# A nanobody against the HMA domain of PacS

The starting design was a 121-residue nanobody that lay against the helices and adjoining loops of the HMA domain of PacS, a probable copper-transporting ATPase from Synechococcus elongatus. All structures here are models, and every gain, loss or lack of change is a computed estimate, not a measurement.

Target: NQQTLTLRGMGCAACAGRIEALIQALPGVQECSVNFGAEQAQVCYDPALTQVAAIQAAIEAAGYHAF

Starting nanobody: QVQLVESGGGLVQAGGSLRLSCAASGFTLTPELNWWYRQAPGKEREWVAAISLRGGGEWYADSVKGRFTISRDNAKNTVYLQMNSLKPEDTAVYYCNVVVEDSDGRFREYWGQGTQVTVSA

Predicted structure:
């Protein structure tokens, strides 16, 4: 599956890289791309292993917001 | 050295309850990620629940919402999964997982060895 999430709380481009690394580390995530200017993450994941809610939980735990 | 130890699994009849524990040592637990996953026989490991220390948020897979509750005791560095209204399909090895950000900004993933939960019809 592929999902686009709107992100809030990124203060700079380095935040985008940090979020990208975090999501990529999650079990079940295949690919992640975070665009700072668009304030979005595009995530490809295996729905048998994870759900969007788990990806959102990770982003919230890191101090950002995902919609 | 980071260690995660799950406990509390066992055999229970459908409709019953169990409480799983995941005790962490070797680091100060941080608000990054505290998770439960499960793996049923012949299936791949799937996400069950997550808890954030920072925002107090809790997240659940659709299949367990309303039945499972994740919680945390910071003083004991322990995460709990209260499982109520158990069904045979909840039968699995349950694993806790943490993702920790190291000083280099890299995320590292740690797993426990798992605890077996068996729900009989």
């Amino acid at each position: 599956n592929q999902q686009t999430l709107t992100l809030r709380g990124m203060g700079c481009a380095a935040c985008a890289g940090r979020i990208e690394a975090l999501i990529q580390a999650l079990p079940g995530v295949q690919e992640c791309s975070v665009n700072f200017g668009a304030e979005q993450a595009q995530v490809c994941y295996d729905p048998a292993l994870t759900q969007v809610a788990a990806i959102q939980a990770a982003i919230e735990a890191a101090g950002y917001h995902a919609f | 050295q980071v260690q995660l130890v799950e406990s509390g699994g066992g055999l229970v009849q459908a409709g019953g309850s169990l409480r799983l524990s995941c005790a962490a040592s070797g680091f100060t637990l941080t608000p990054e990620l505290n998770w439960w996953y499960r793996q049923a026989p012949g299936k791949e490991r799937e996400w069950v629940a997550a808890i954030s220390l920072r925002g107090g948020g809790e997240w659940y897979a659709d299949s367990v919402k309303g039945r499972f509750t994740i919680s945390r005791d910071n003083a004991k560095n322990t995460v709990y999964l209260q499982m109520n209204s158990l069904k045979p399909e909840d039968t699995a090895v349950y694993y806790c997982n943490v993702v920790v950000e190291d000083s280099d900004g890299r995320f590292r993933e740690y797993w426990g060895q798992g605890t077996q939960v068996t729900v009989s019809a």

Residues are numbered sequentially along each chain, without an antibody numbering scheme. The binder's L33, W35, S52 and W59, in CDR1 and CDR2, covered the alanine-rich target helix bearing A54, A57, A58, E60 and A61. In CDR3, F107 rested on the target's R18, A21 and L22, while E101 formed a salt bridge with R18. From the framework, Y37 and W111 met target P27, and W47 and D62 hydrogen-bonded to the loop carrying target L49 and Q51.

Each trial was compared with the baseline, the best design up to that point.

## CDR2 and CDR3 on the two helices

The first trial, S52I/E109Y, was predicted to be tolerated, with no real gain. In CDR2, isoleucine kept the serine's contact with target A61 and extended to E60. In CDR3, E109 had only grazed target A25 and P27, whereas tyrosine lay against A25 and L26 and hydrogen-bonded to the backbone of L22. Elsewhere, binder E46 met target L49, binder E44 no longer sat near the like-charged target D46, and F107 lost touch with target A21. The starting design remained the baseline.

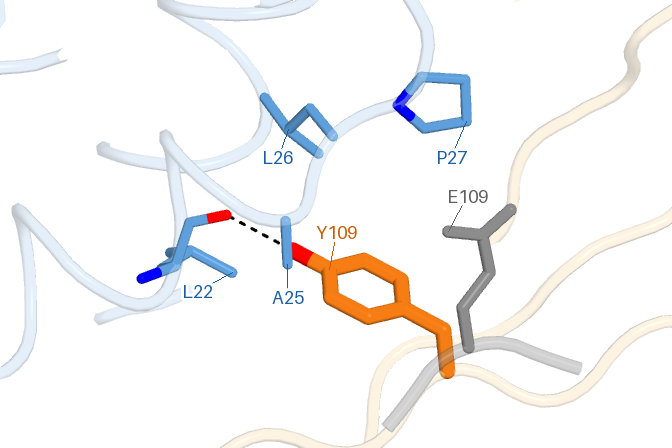
E109Y beside L22, A25, L26 and P27, with the old side chain in gray, the new one in orange and target residues in blue. Throughout, dashed lines are the polar contacts of just the one model drawn; the text counts only contacts that most of the models share.

W59Q/F107M was computed to be unfavorable and was dropped. W59 had covered target A57 and E60, and F107 had covered R18, A21 and L22. With both rings replaced by flexible chains, the nanobody could not be placed reliably. Broad aromatic faces plausibly suit these shallow helical surfaces, though either substitution could have caused the loss.

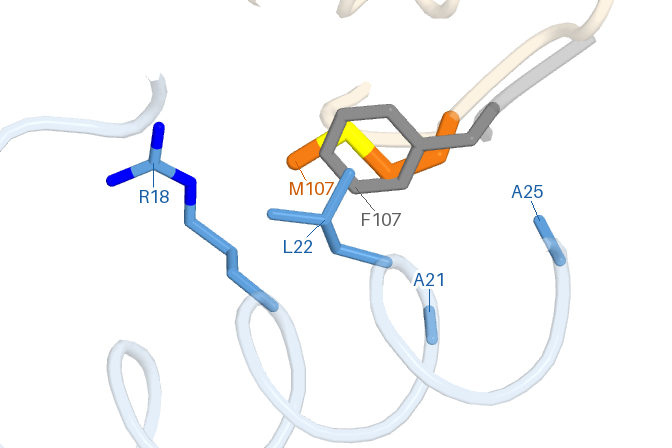
F107M with target R18, A21, L22 and A25.

## CDR1 and the surface around target A61

L33V/R54T was expected neither to help nor to hurt, and was not kept. The shorter valine held on to target A61 but let go of A58. In CDR2, R54 had merely brushed A61, and threonine made no lasting contact. Neither lost contact appeared essential.

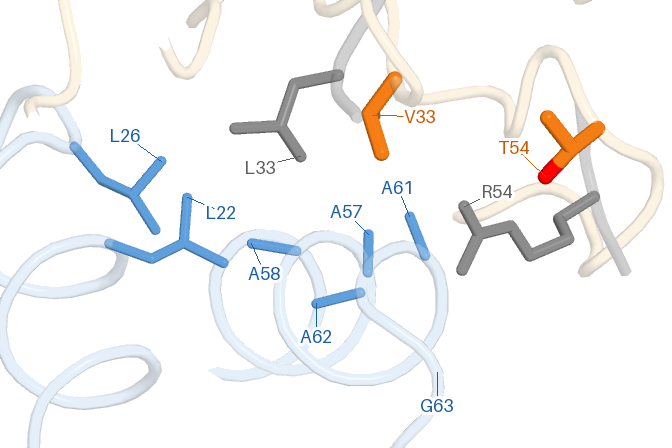
L33V/R54T near target L22, L26, A57, A58 and A61.

For E32Y/L33I, the computed effect was again neutral. Tyrosine replaced a glutamate that had skimmed target A61, and it reached across to hydrogen-bond with R18. Isoleucine traded the leucine's contact with A58 for one with A57, keeping A61. Despite the new hydrogen bond, the baseline stood.

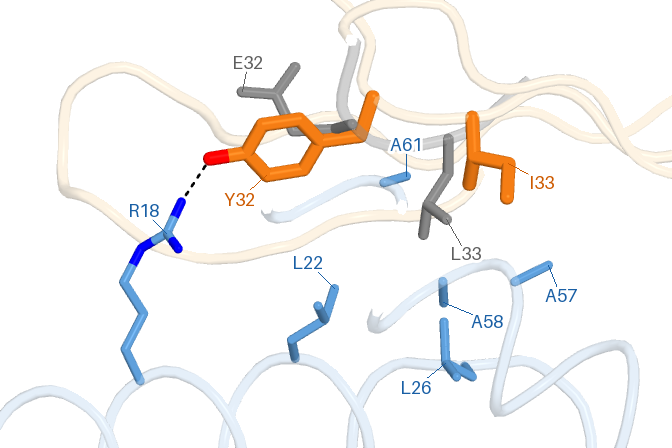
E32Y/L33I with target R18, A57, A58 and A61.

E32L/L33F was predicted to be tolerated and was also left behind. L32 stayed as marginal to target A61 as the glutamate had been, while F33 spread over A57, A58 and A61. Position 33 thus seemed to accept hydrophobic side chains of quite different sizes, as might be expected opposite a patch of alanines.

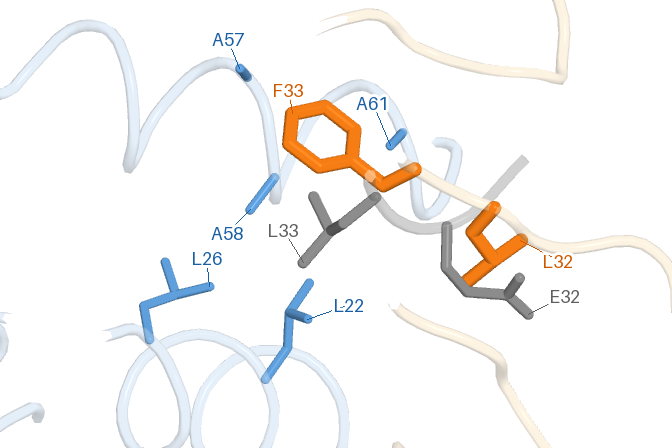
L33F/E32L facing target A57, A58 and A61.

## The rim and the region around target E60

R54Y/E109D made no appreciable difference to the prediction. The original residues had been at the fringe, R54 near target A61 and E109 near A25 and P27, and neither replacement kept a consistent contact. There was probably little to lose, and the baseline was unchanged.

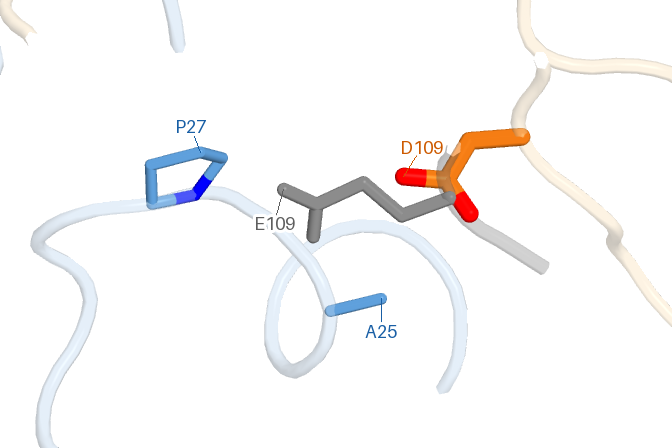
E109D near target A25 and P27.

The pair S52R/V99F was computed to be neutral. R52 retained the contact with target A61 and engaged E60 through both a salt bridge and a hydrogen bond to its backbone. In CDR3, V99 had hardly reached target L22, while phenylalanine lay against L22, A25 and L26. The surrounding shifts seen in the first trial recurred, including F107's loss of A21, and binder D62 settled against target Q51. The richer contacts brought no net benefit, and the pair was not retained.

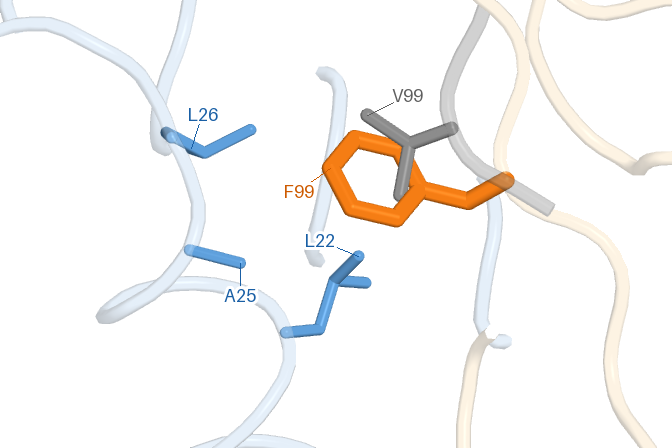
V99F with target L22, A25 and L26.

On its own, G57R was predicted to be tolerated, without improving on the baseline. The CDR2 glycine had made no regular contact, and arginine formed a salt bridge with target E60. Exposed charges pair in competition with water, which can limit the benefit. Glycine stayed in the baseline.

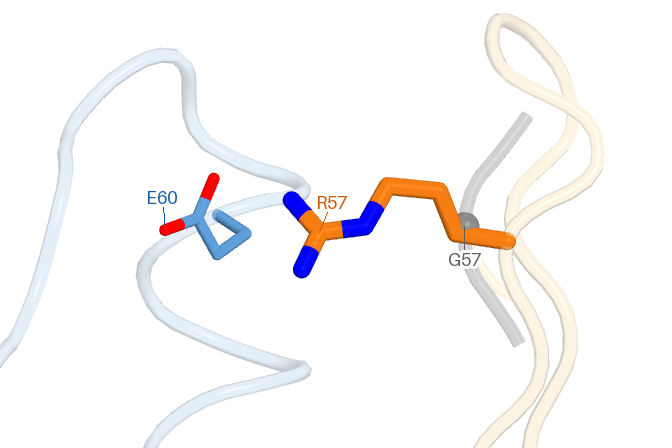
G57R and target E60.

## The helix from target A53 to A61 and its neighboring loop

L33V/A50F came out as neither favorable nor unfavorable in the computation. V33 this time kept target A58 and lost A61. In CDR2, A50 had lightly touched target A57, and phenylalanine instead pressed against A53 and A54.

The neighbors rearranged. Binder W47 lost target A53 and its backbone hydrogen bond to L49, and E44 also left L49. In exchange, Y37 hydrogen-bonded to the L49 backbone, W35 reached P27 and E32 met A61. Gains and losses may have canceled, and neither substitution was carried forward.

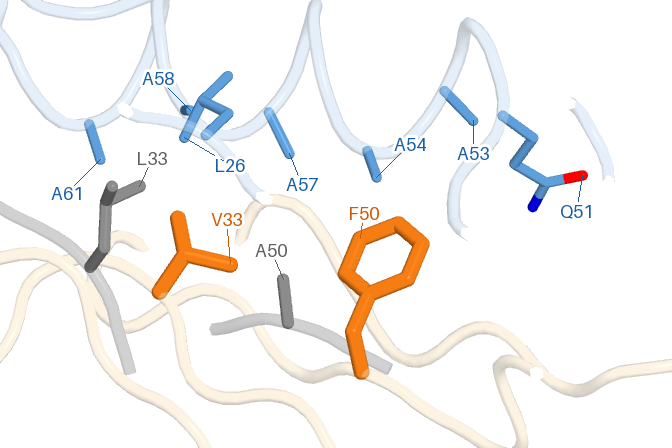
L33V/A50F with target A53, A54, A57, A58 and A61.

L33Y/F107N was expected to hurt and was discarded. L33 had rested on target A58 and A61, and F107 on R18, A21 and L22, but the variant gave no dependable binding arrangement. Since position 33 had accepted phenylalanine and both failures to find a pose involved replacing F107, suspicion fell on the loss of that ring. The tyrosine's hydroxyl could also have contributed.

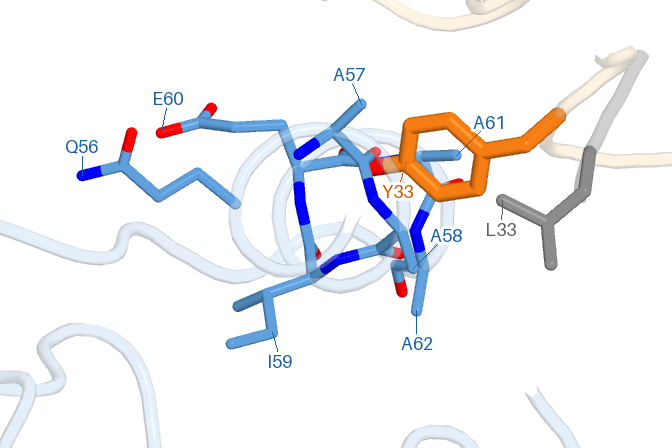
L33Y, laid onto the earlier design's pose, near target A57, A58, E60 and A61.

## CDR3 and target R18

V99L/G105S was computed to be favorable and became the baseline. Leucine, like valine before it, only just reached target L22. Serine introduced a faint contact with R18 and A21 where glycine had offered none, and binder E101 now lay against R18 as well as forming the salt bridge. The pair may have settled CDR3 against this helix, but the modest contact changes did not show which substitution mattered.

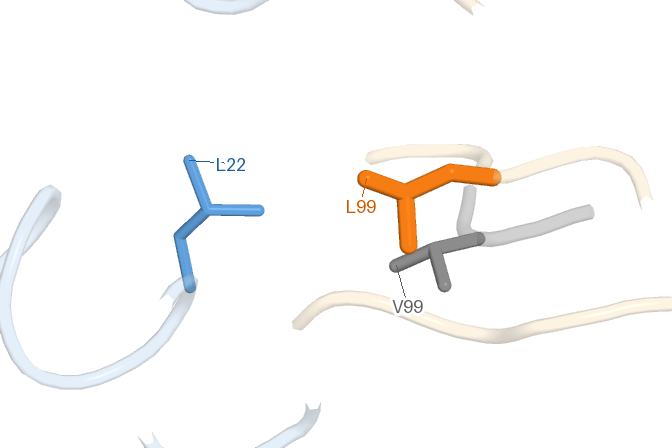
V99L beside target L22.

Against that new baseline, L33F/E101S was predicted to be damaging. F33 touched target A57 and A61 in place of A58 and A61. Serine reduced E101's salt bridge and close contact with target R18 to a hydrogen bond, and the backbone of binder D104 added a hydrogen bond to R18. Because L33F had been tolerated in another pairing, the lost charge pair was the likelier cause. L33 and E101 were retained.

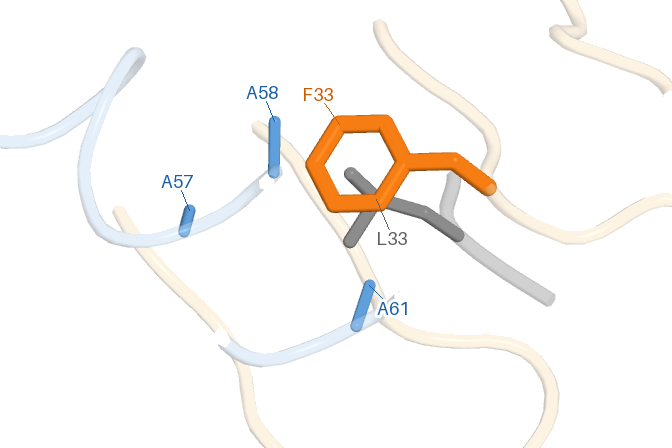
L33F with target A57, A58 and A61.

## The edges at target A25 and E60

S52K/E109N was predicted to be strongly advantageous, and both substitutions entered the baseline. Lysine touched target A61, as serine had. E109, which in this baseline rested against target P27, gave way to an asparagine that hydrogen-bonded to the backbone of A25. Binder E46 also met target L49, although that had happened in neutral trials too.

An amide can donate a hydrogen bond to a backbone carbonyl, which a charged glutamate cannot, and the pair also made the binder more positive opposite a target with several acidic residues. Either might have helped, but the contacts did not fully explain so large a gain.

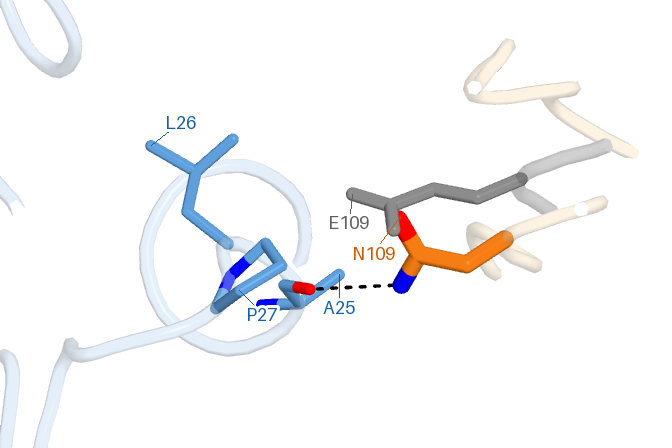
E109N with target A25, L26 and P27.

G57R, tried on this background, was expected to help and was kept. Arginine once more replaced a glycine without contacts and formed a salt bridge with target E60. The same substitution had been neutral in the starting design, so its value apparently depended on the intervening changes, perhaps through a better-seated interface.

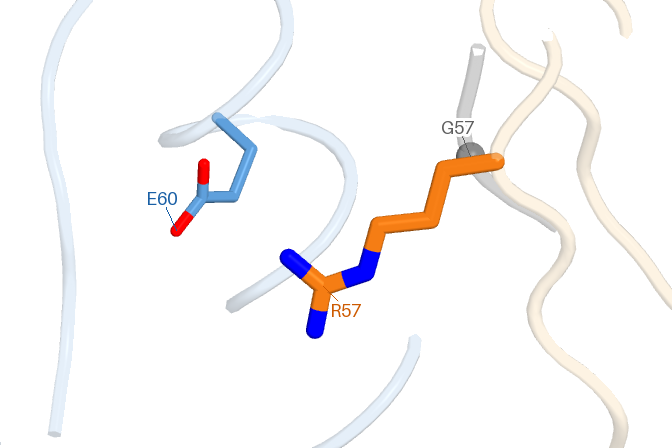
G57R opposite target E60.

## The hydrophobic patch at target L22 and L26

L99A was computed to be highly unfavorable, so leucine stayed. L99 had made only glancing contacts with target L22, A25 and L26, and alanine lost them all. The penalty was larger than such light contacts suggested. Leucine may have filled space between the proteins or supported CDR3, roles that valine and phenylalanine could also have played in part.

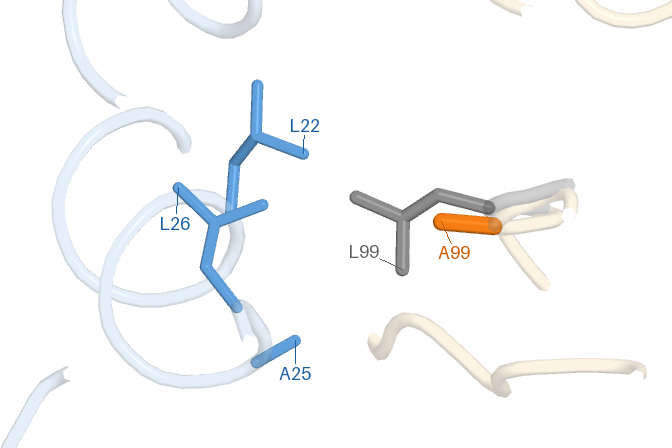
L99A near target L22, A25 and L26.

N34M/W35I was predicted to be advantageous and was adopted. Neither asparagine nor methionine at CDR1 position 34 made regular contact with the target. W35 had touched target L26, A54 and A58, and isoleucine gave up those contacts. The contacts therefore did not explain the gain. Better packing within the nanobody or relief of crowding was possible, and neither substitution was tested alone.

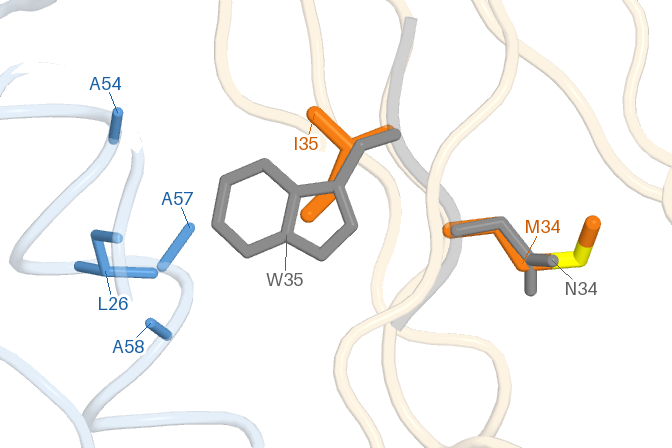
W35I/N34M with target L26, A54, A57 and A58.

## What this target wants from a binder

The best design carried N34M/W35I/S52K/G57R/V99L/G105S/E109N. It was predicted to be far better than the start, with a confidently modeled interface.

Final nanobody: QVQLVESGGGLVQAGGSLRLSCAASGFTLTPELMIWYRQAPGKEREWVAAIKLRGGREWYADSVKGRFTISRDNAKNTVYLQMNSLKPEDTAVYYCNVLVEDSDSRFRNYWGQGTQVTVSA

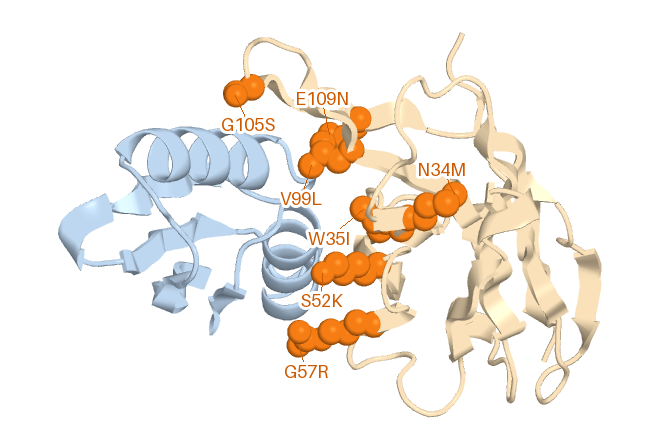
The final complex, with the target in pale blue, the binder in pale orange and side chains that differ from the start as orange spheres.

The predictions favor hydrophobic cover for both helices: binder F107 over target R18, A21 and L22, W59 over A53, A57 and E60, and a nonpolar residue at binder position 33 near A61. Position 99 needs more bulk than alanine, with leucine the best-supported choice opposite target L22. Framework W47, D62, Y37 and W111 held the target's loops in the final model, though they were never varied.

Around those contacts, the predictions favor complementary charges, with binder E101 facing target R18 and, in the improved background, R57 facing E60. They also favor K52 together with N109, which hydrogen-bonded to the backbone of target A25.

The changes to avoid are shrinking position 99 to alanine and, on the evidence of paired substitutions, removing the charge at 101 or the aromatic rings at 107 and possibly 59. Extra contact alone was a poor guide: larger residues at binder positions 50, 99 and 109 brought no predicted gain in the pairs tried, while the design that gave up W35 improved.